The target is an AraC family transcriptional regulator from Alkalimarinus, possibly one domain of a longer protein. Regulators of this family bind DNA and control the transcription of genes.

Target sequence: MALDLTFVATKIQLVWREKPETVCCSLSQMAAELKMSRRTLQRKLKEENTCYLSLQDSARLDLTICFLAAGKSVEEISDALGFADRRCFTRAFKRWTGNSPRAYIKQL

The binder is a nanobody, a single antibody domain that reaches its target mainly through three loops, CDR1 to CDR3.

Starting nanobody: QVQLQESGGGLVQAGGSLRLSCAASGNTSSIFYRGWYRQAPGKEREFVAGIQRDYTFYADSVKGRFTISRDNAKNTVYLQMNSLKPEDTAVYYCAAITSDSFPAYWGQGTQVTVSS

Both chains are numbered sequentially from their first residue. The site is mostly helical. One target helix presents Ile65, Cys66, Phe67, Ala69 and Ala70, a largely nonpolar strip, with the acidic Asp62 nearby. Trp16 and Arg17 lie on another helix, and Tyr104 leads into the tail that ends at Leu108. In the starting model, CDR1 and CDR2 cover the strip, binder Arg53 forms a salt bridge with Asp62, and CDR3 lies near the tail.

Structures and verdicts alike come from computation, not from the bench, so whether any of these designs really binds is unknown. Each variant is built from the best design so far and compared with it.

## Variant 1: Tyr33 to Gln

Tyr33, in CDR1, lies against target Ile65 and Ala69. The change replaces its aromatic ring with a shorter, polar amide.

Computed binding goes down sharply, and the starting design stays the best so far. The model finds no position it trusts for Gln33. A likely reason is that an amide gains little from a nonpolar surface.

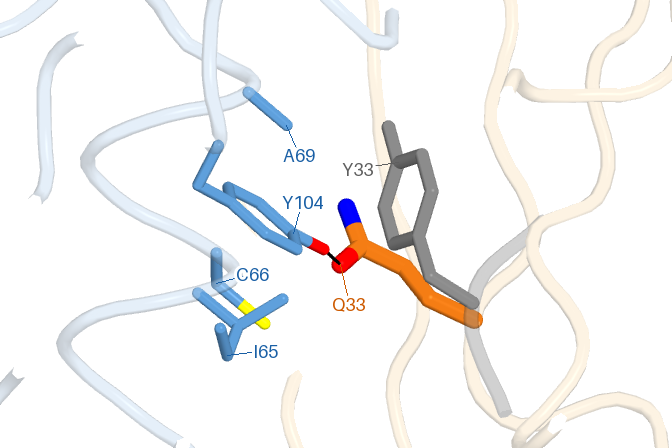
Tyr33 to Gln beside target Ile65, Cys66, Ala69 and Tyr104, with the old side chain in gray, the new one in orange and the target's residues in blue. These views use one predicted model apiece and draw its polar contacts as dashes; some don't hold up in repeat predictions, and the text doesn't count them.

## Variant 2: Phe57 to Leu

Phe57, in CDR2, covers target Cys66, Phe67 and Ala70. Leucine is also nonpolar, but smaller and without a ring.

Computed binding goes up, and Leu57 is carried forward. It meets the same three target residues, while binder Tyr55 also reaches Ala59. These contacts don't explain the gain; perhaps the smaller side chain simply fits with less crowding.

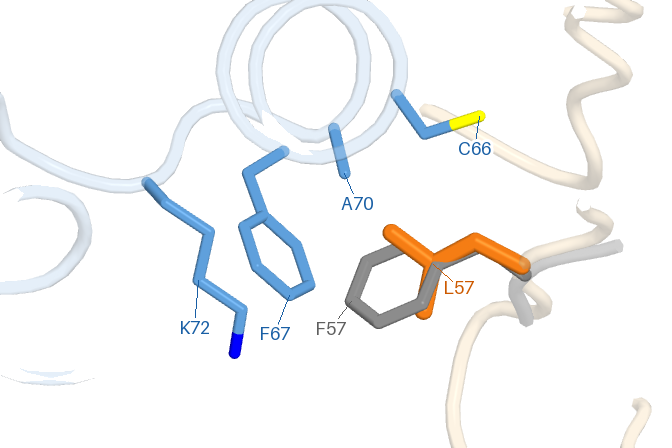
Phe57 to Leu, with target Cys66, Phe67, Ala70 and Lys72.

## Variant 3: Ser101 to Met

Ser101, in CDR3, has no steady contact with the target in the best design so far. Methionine is much longer and nonpolar.

Computed binding stays about level, so Ser101 is kept. Met101 does reach target Ile65, Thr97 and Tyr104, and the contacts alone don't show why this brings no benefit.

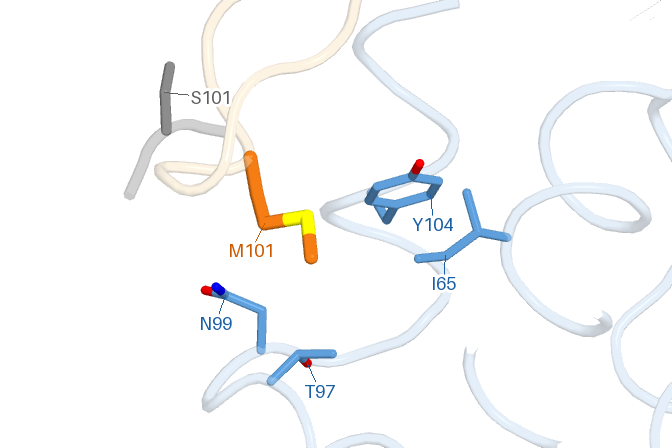
Ser101 to Met, with target Ile65, Thr97, Asn99 and Tyr104.

## Variant 4: Tyr55 to Met

Tyr55, in CDR2, sits among target Trp16, Arg17, Ala59, Asp62 and Leu63. Methionine swaps the rigid ring for a slim, flexible chain.

The change sends computed binding up, and Met55 joins the best design so far. It exchanges contact with Arg17 for contact with Gln13 and keeps the other four. Elsewhere, binder Arg53 gains a hydrogen bond to Ser58 and Tyr33 reaches Cys66, while Asp54 loses its contact with Arg17. A flexible chain may settle more easily into this mixed surface.

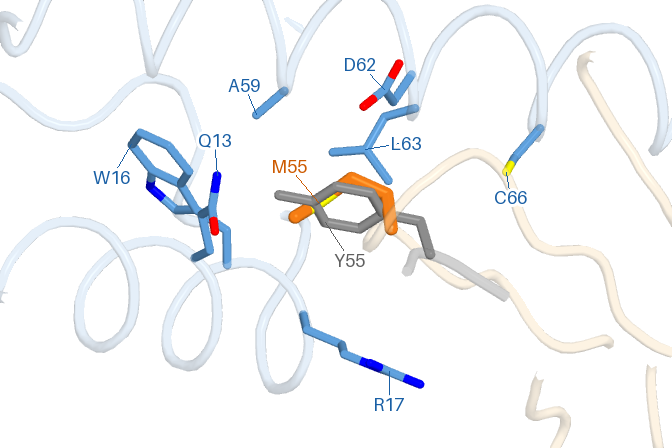
Tyr55 to Met, surrounded by target Gln13, Trp16, Arg17, Ala59, Asp62, Leu63 and Cys66.

## Variant 5: Asp54 to Phe, Phe102 to Leu

Asp54, in CDR2, now only grazes target Met1, Gln13 and Arg17. Phe102, in CDR3, leans on Gln107. One change replaces a charged side chain with a large aromatic one; the other trims an aromatic to leucine.

Together they move computed binding up, and both are kept. Phe54 lies against Leu3 and Gln13, and its backbone hydrogen-bonds to Arg17. Leu102 has no steady contact. The new nonpolar contact with Leu3 may help, but the pair was not tested separately.

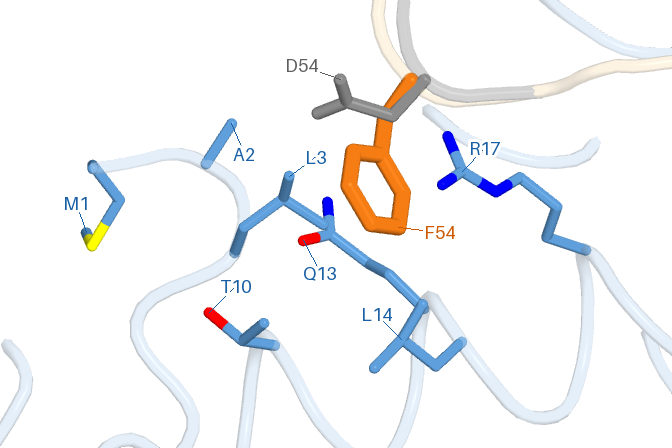
Asp54 to Phe, near target Met1, Ala2, Leu3, Thr10, Gln13, Leu14 and Arg17.

## Variant 6: Phe32 to Ile, Ile97 to Val, Leu102 to Thr

Phe32, in CDR1, covers target Ile65 and Tyr104. In CDR3, Ile97 meets Leu108 and Leu102 touches nothing steadily. All three changes give smaller side chains, and the last also adds a hydroxyl.

Computed binding again goes up, and the three changes go forward together. Ile32 now meets Tyr104 and Ile105, Val97 meets Ile105 and Leu108, and Thr102 comes only lightly near Lys106. Binder Tyr37 and Trp106 gain contact with Leu108, and the Ser101 side chain hydrogen-bonds to the backbone of Ala103. Less bulk may let the binder sit closer to the target's tail, though no single change can claim the gain.

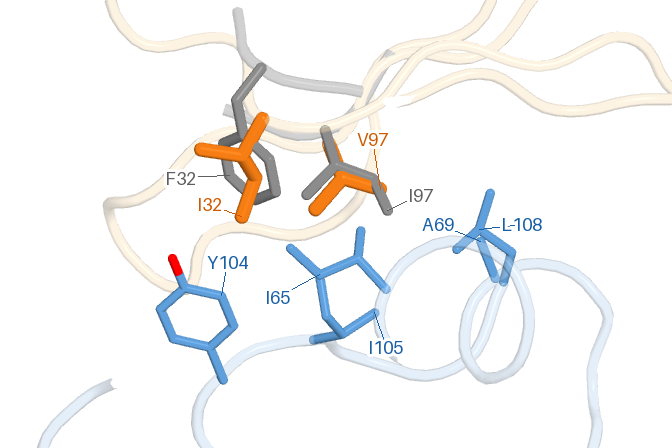
Phe32 to Ile and Ile97 to Val, with target Ile65, Ala69, Tyr104, Ile105 and Leu108.

## Variant 7: Ile32 to Gln, Gly50 to Pro, Phe54 to Leu

Ile32 touches target Tyr104 and Ile105, Gly50 in CDR2 grazes Cys66, and Phe54 covers Leu3 and Gln13. The changes bring in a polar amide, a rigid ring and a smaller nonpolar chain.

Computed binding falls a long way, and none of the three is kept. Gln32 retains only a faint touch on Tyr104. Pro50 presses against Cys66 and Ala69, and Leu54 still meets Leu3 and Gln13. Binder Ser101 loses its hydrogen bond to Ala103. The polar group at 32 may contribute, but the three effects can't be separated.

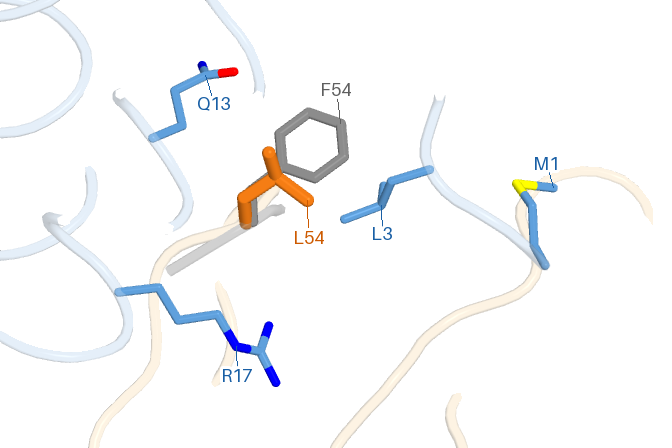
Phe54 to Leu, with target Met1, Leu3, Gln13 and Arg17.

## Variant 8: Ile32 to Leu

Here position 32 changes alone. Ile32 touches target Tyr104 and Ile105; leucine has the same size and greasiness but branches differently.

Computed binding is essentially unchanged, and Ile32 stays. Leu32 keeps Tyr104 but loses Ile105. The similar character of the two side chains probably explains the small effect.

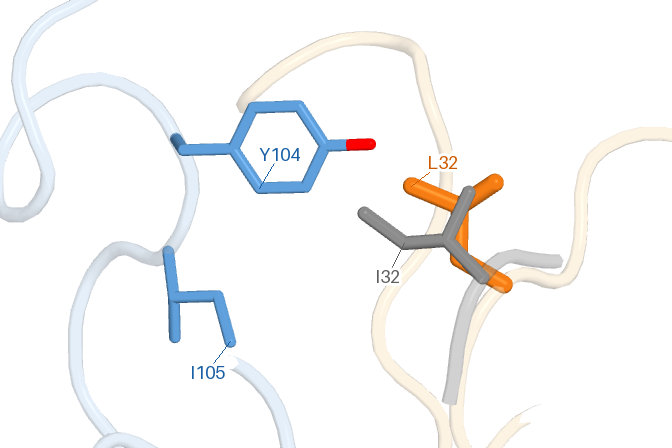
Ile32 to Leu, next to target Tyr104 and Ile105.

## Variant 9: Ile51 to Gly, Thr102 to Ala

Ile51, in CDR2, makes only slight contact with target Cys66, and Thr102 is just as light on Lys106. Glycine removes a whole side chain, and alanine removes a hydroxyl.

Computed binding goes down steeply, and the best design so far is unchanged. Gly51 still grazes Cys66, while Ala102 has no steady contact. Farther away, binder Tyr37 loses Leu108 and Thr56 loses Arg17. Ile51 may matter more for holding its loop in shape than for touching the target, but the paired change leaves that open.

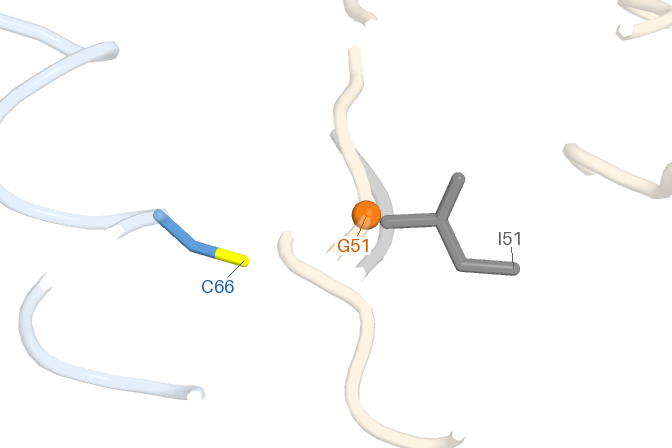
Ile51 to Gly, with target Cys66.

## Variant 10: Ile51 to His, Phe54 to Tyr

Ile51 again starts with its slight touch on target Cys66, and Phe54 with Leu3 and Gln13. Histidine is a polar ring; tyrosine keeps the aromatic ring of Phe54 and adds a hydroxyl.

Computed binding goes down, so both original residues remain. His51 still brushes Cys66, while Tyr54 meets Met1 and Gln13 but no longer Leu3. The hydrogen bond from Ser101 to Ala103 disappears. Added polarity may be unwelcome at one or both positions; the test can't say which.

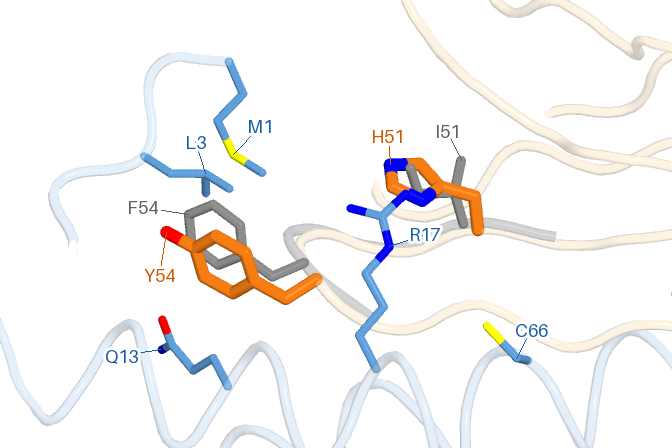
Ile51 to His and Phe54 to Tyr, with target Met1, Leu3, Gln13, Arg17 and Cys66.

## Variant 11: Ser101 to Arg

In the best design so far, the Ser101 side chain hydrogen-bonds to the backbone of target Ala103. Arginine is far longer and positively charged.

The result is a drop in computed binding, and Ser101 is retained. Arg101 lies along Tyr104, but the hydrogen bond to Ala103 is gone. Losing that bond is a plausible cause.

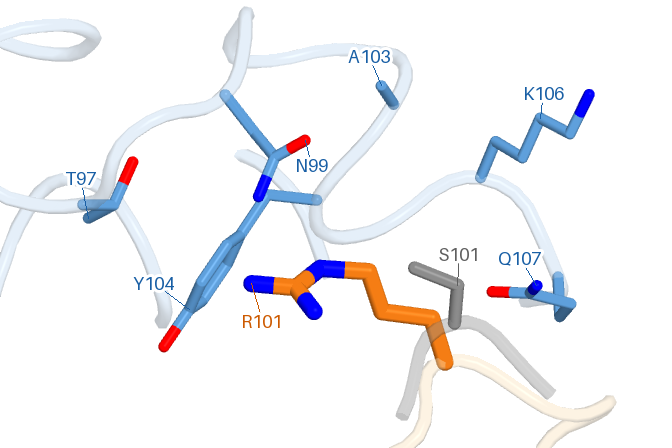
Ser101 to Arg, among target Thr97, Asn99, Ala103, Tyr104, Lys106 and Gln107.

## Variant 12: Phe54 to Glu, Met55 to Trp

Phe54 covers target Leu3 and Gln13, while Met55 meets Gln13, Trp16, Ala59, Asp62 and Leu63. The changes put an acid at 54 and a bulky double ring at 55.

Computed binding drops heavily, and neither change is kept. Glu54 shifts to Arg17. Trp55 touches Trp16, Arg17, Ala59, Asp62 and Leu63 and hydrogen-bonds to Asp62, yet binder Tyr37 loses Leu108. An acid near Arg17 looks sensible on charge alone, but giving up nonpolar contact with Leu3 may cost more. The share due to Trp55 is unknown.

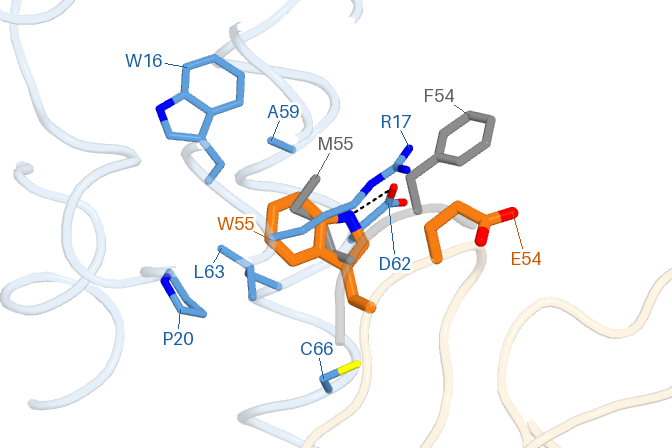
Phe54 to Glu and Met55 to Trp, with target Trp16, Arg17, Pro20, Ala59, Asp62, Leu63 and Cys66.

## Variant 13: Thr102 to Ser

Thr102 sits at the edge of the interface, with a faint contact to target Lys106. Serine keeps the hydroxyl and drops a methyl group.

Computed binding doesn't move appreciably, and Thr102 stays. Ser102 has the same faint contact, which fits so small a change at the edge.

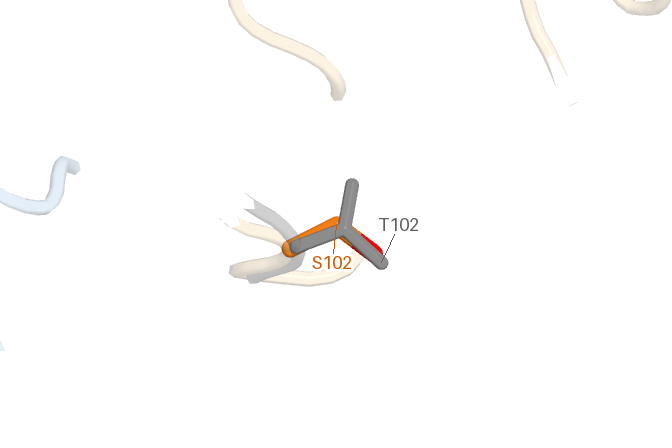
Thr102 to Ser, with no target residue close enough to be drawn.

## Variant 14: Gly50 to Leu

Gly50 has no side chain and just brushes target Cys66. Leucine adds a branched, nonpolar one.

Computed binding goes down by a large margin, and Gly50 is kept. The position of Leu50 can't be modelled with confidence. There may be too little room here for a side chain of that size.

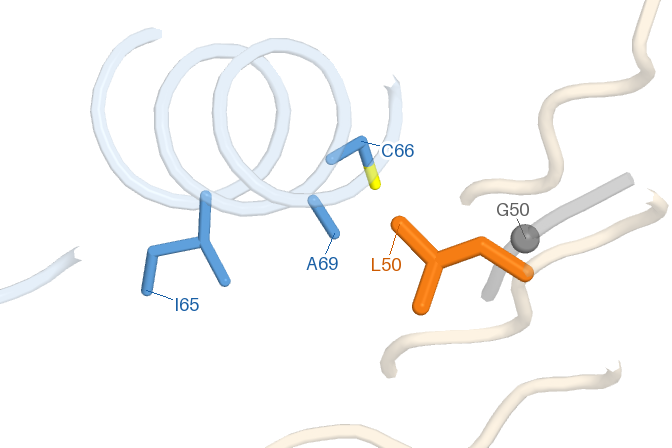
Gly50 to Leu, facing target Ile65, Cys66 and Ala69.

## Variant 15: Met55 to Leu

Met55 touches target Gln13, Trp16, Ala59, Asp62 and Leu63. Leucine is nonpolar too, but shorter and branched.

This single change brings computed binding down severely, and Met55 remains. Leu55 meets Trp16, Arg17, Ala59 and Asp62, losing Gln13 and Leu63. Farther away, Val97 loses Ile105 and Ser101 its hydrogen bond to Ala103. The shorter reach of leucine is a likely part of the cause.

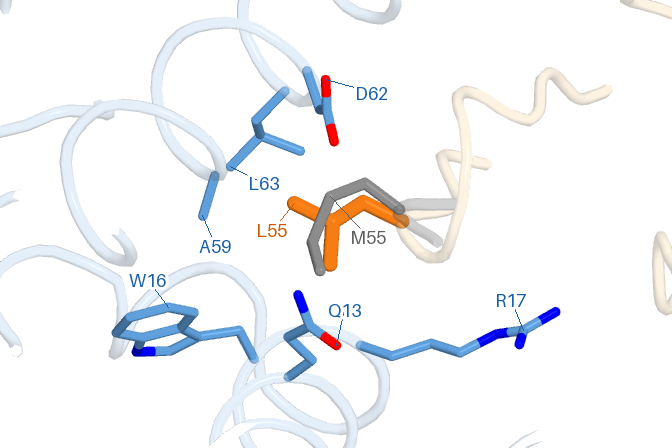
Met55 to Leu, with target Gln13, Trp16, Arg17, Ala59, Asp62 and Leu63.

## Variant 16: Gln52 to Arg, Met55 to Trp, Val97 to Leu

Gln52, in CDR2, lies against target Asp62 and Ile65. Met55 has the five contacts just described, and Val97 meets Ile105 and Leu108. The changes add a positive charge, a large aromatic and a slightly longer nonpolar chain.

Computed binding goes down, and all three are dropped. Arg52 forms a salt bridge with Asp62, and Trp55 hydrogen-bonds to the same residue. Leu97 trades Ile105 for Gln107, Ile32 loses Tyr104, and Arg53 loses its hydrogen bond to Ser58. Since Arg53 already pairs with Asp62, a second positive charge may add little; which change does the harm is unclear.

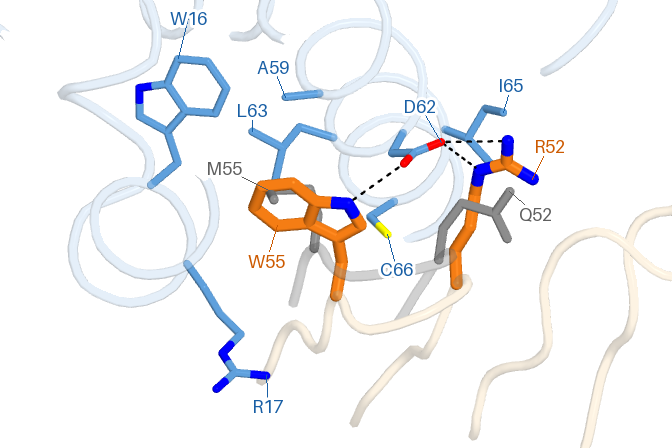
Gln52 to Arg and Met55 to Trp, around target Trp16, Arg17, Ala59, Asp62, Leu63, Ile65 and Cys66.

## Variant 17: Tyr33 to Leu

Tyr33 now covers target Ile65, Cys66 and Ala69. Leucine remains nonpolar but gives up the ring and its hydroxyl.

Computed binding goes down, and Tyr33 stays. Leu33 touches the same three residues, but binder Tyr37 loses Leu108 and Ser101 loses its bond to Ala103. The broader surface of the aromatic ring may be what is missed.

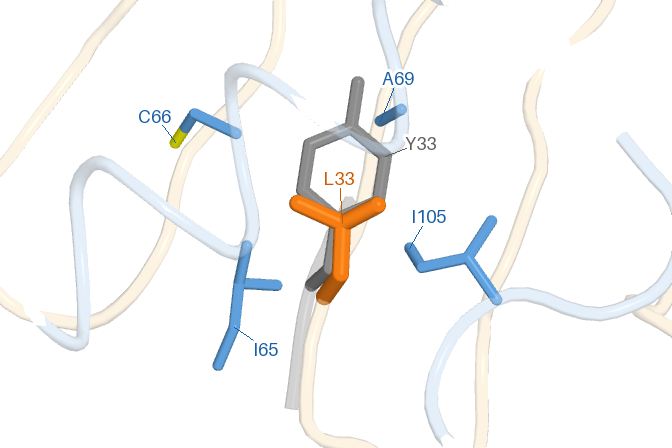
Tyr33 to Leu, over target Ile65, Cys66, Ala69 and Ile105.

## Variant 18: Met55 to Tyr, Leu57 to Phe

Met55 spans target Gln13, Trp16, Ala59, Asp62 and Leu63, while Leu57 covers Cys66 and Phe67. Both changes restore the starting residues, now in altered surroundings.

Computed binding plunges, and the best design so far stands. Tyr55 reaches only Arg17, Asp62 and Leu63, and Phe57 only Phe67. Two bulky rings may fit poorly here, although their effects can't be told apart.

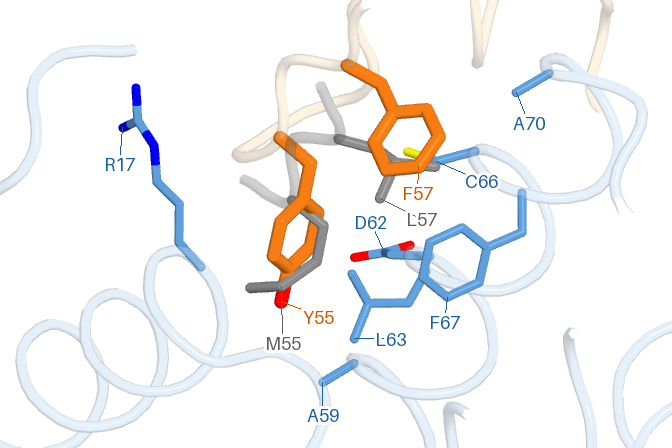
Met55 to Tyr and Leu57 to Phe, with target Arg17, Ala59, Asp62, Leu63, Cys66, Phe67 and Ala70.

## Variant 19: Leu57 to Met, Ser101 to Leu

Leu57 covers target Cys66 and Phe67, and the Ser101 side chain hydrogen-bonds to the backbone of Ala103. The changes give a longer, flexible chain at 57 and a nonpolar one at 101.

Computed binding goes down, and neither is adopted. Met57 extends over Cys66, Phe67, Ala70 and Lys72, and Leu101 meets Asn99, Tyr104 and Gln107. More contacts don't help here; leucine can't replace the serine hydroxyl's hydrogen bond, which may be part of the reason.

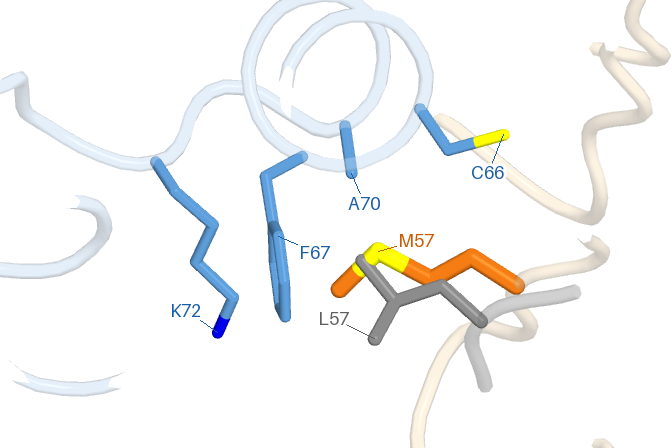
Leu57 to Met, with target Cys66, Phe67, Ala70 and Lys72.

## The best design and what this target wants

The best design overall is the one reached with Ile32, Val97 and Thr102. Its computed binding is far above that of the start, and it also carries Phe54, Met55 and Leu57.

Final nanobody: QVQLQESGGGLVQAGGSLRLSCAASGNTSSIIYRGWYRQAPGKEREFVAGIQRFMTLYADSVKGRFTISRDNAKNTVYLQMNSLKPEDTAVYYCAAVTSDSTPAYWGQGTQVTVSS

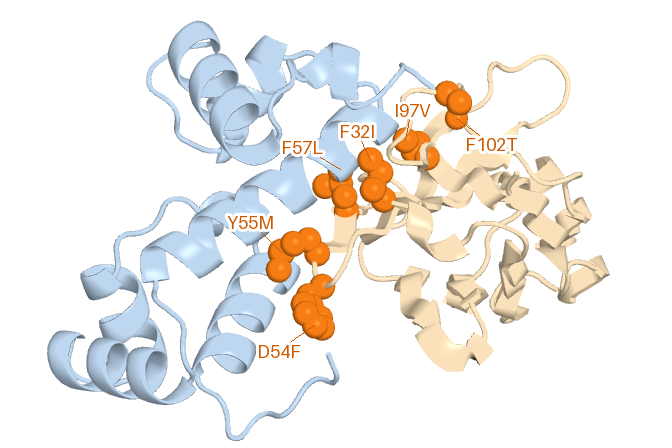
The whole final complex, with the target in pale blue, the binder in pale orange and the side chains that differ from the start as orange spheres.

The predictions favor a binder that covers the nonpolar helix strip closely. At 33 they favor tyrosine: leucine costs binding and glutamine costs more. At 57, leucine improves on phenylalanine in the one direct test, while methionine was tried only alongside another change. Position 50 favors glycine, and leucine there should be avoided.

Position 55 favors methionine, which reaches both target helices. Tyrosine was weaker in its direct comparison and leucine much weaker; tryptophan appeared only in losing combinations. At 54, a large nonpolar ring near target Leu3 looks best, though every test there came with other changes.

Near the target's tail, position 32 accepts isoleucine or leucine, and glutamine is doubtful. Valine at 97 belongs to the best design but was never isolated. Serine at 101 is favored once its side chain bonds to Ala103, and arginine is worse. Position 102 tolerates threonine or serine. Ile51 is best left alone, since both variants that changed it lost, each with a second change.

Binder Arg53 pairs with target Asp62 throughout the best design's interface, but it was never varied, so its importance is an expectation from charge. The broader lesson is that added contacts or charges don't guarantee better predicted binding: fit counts as well.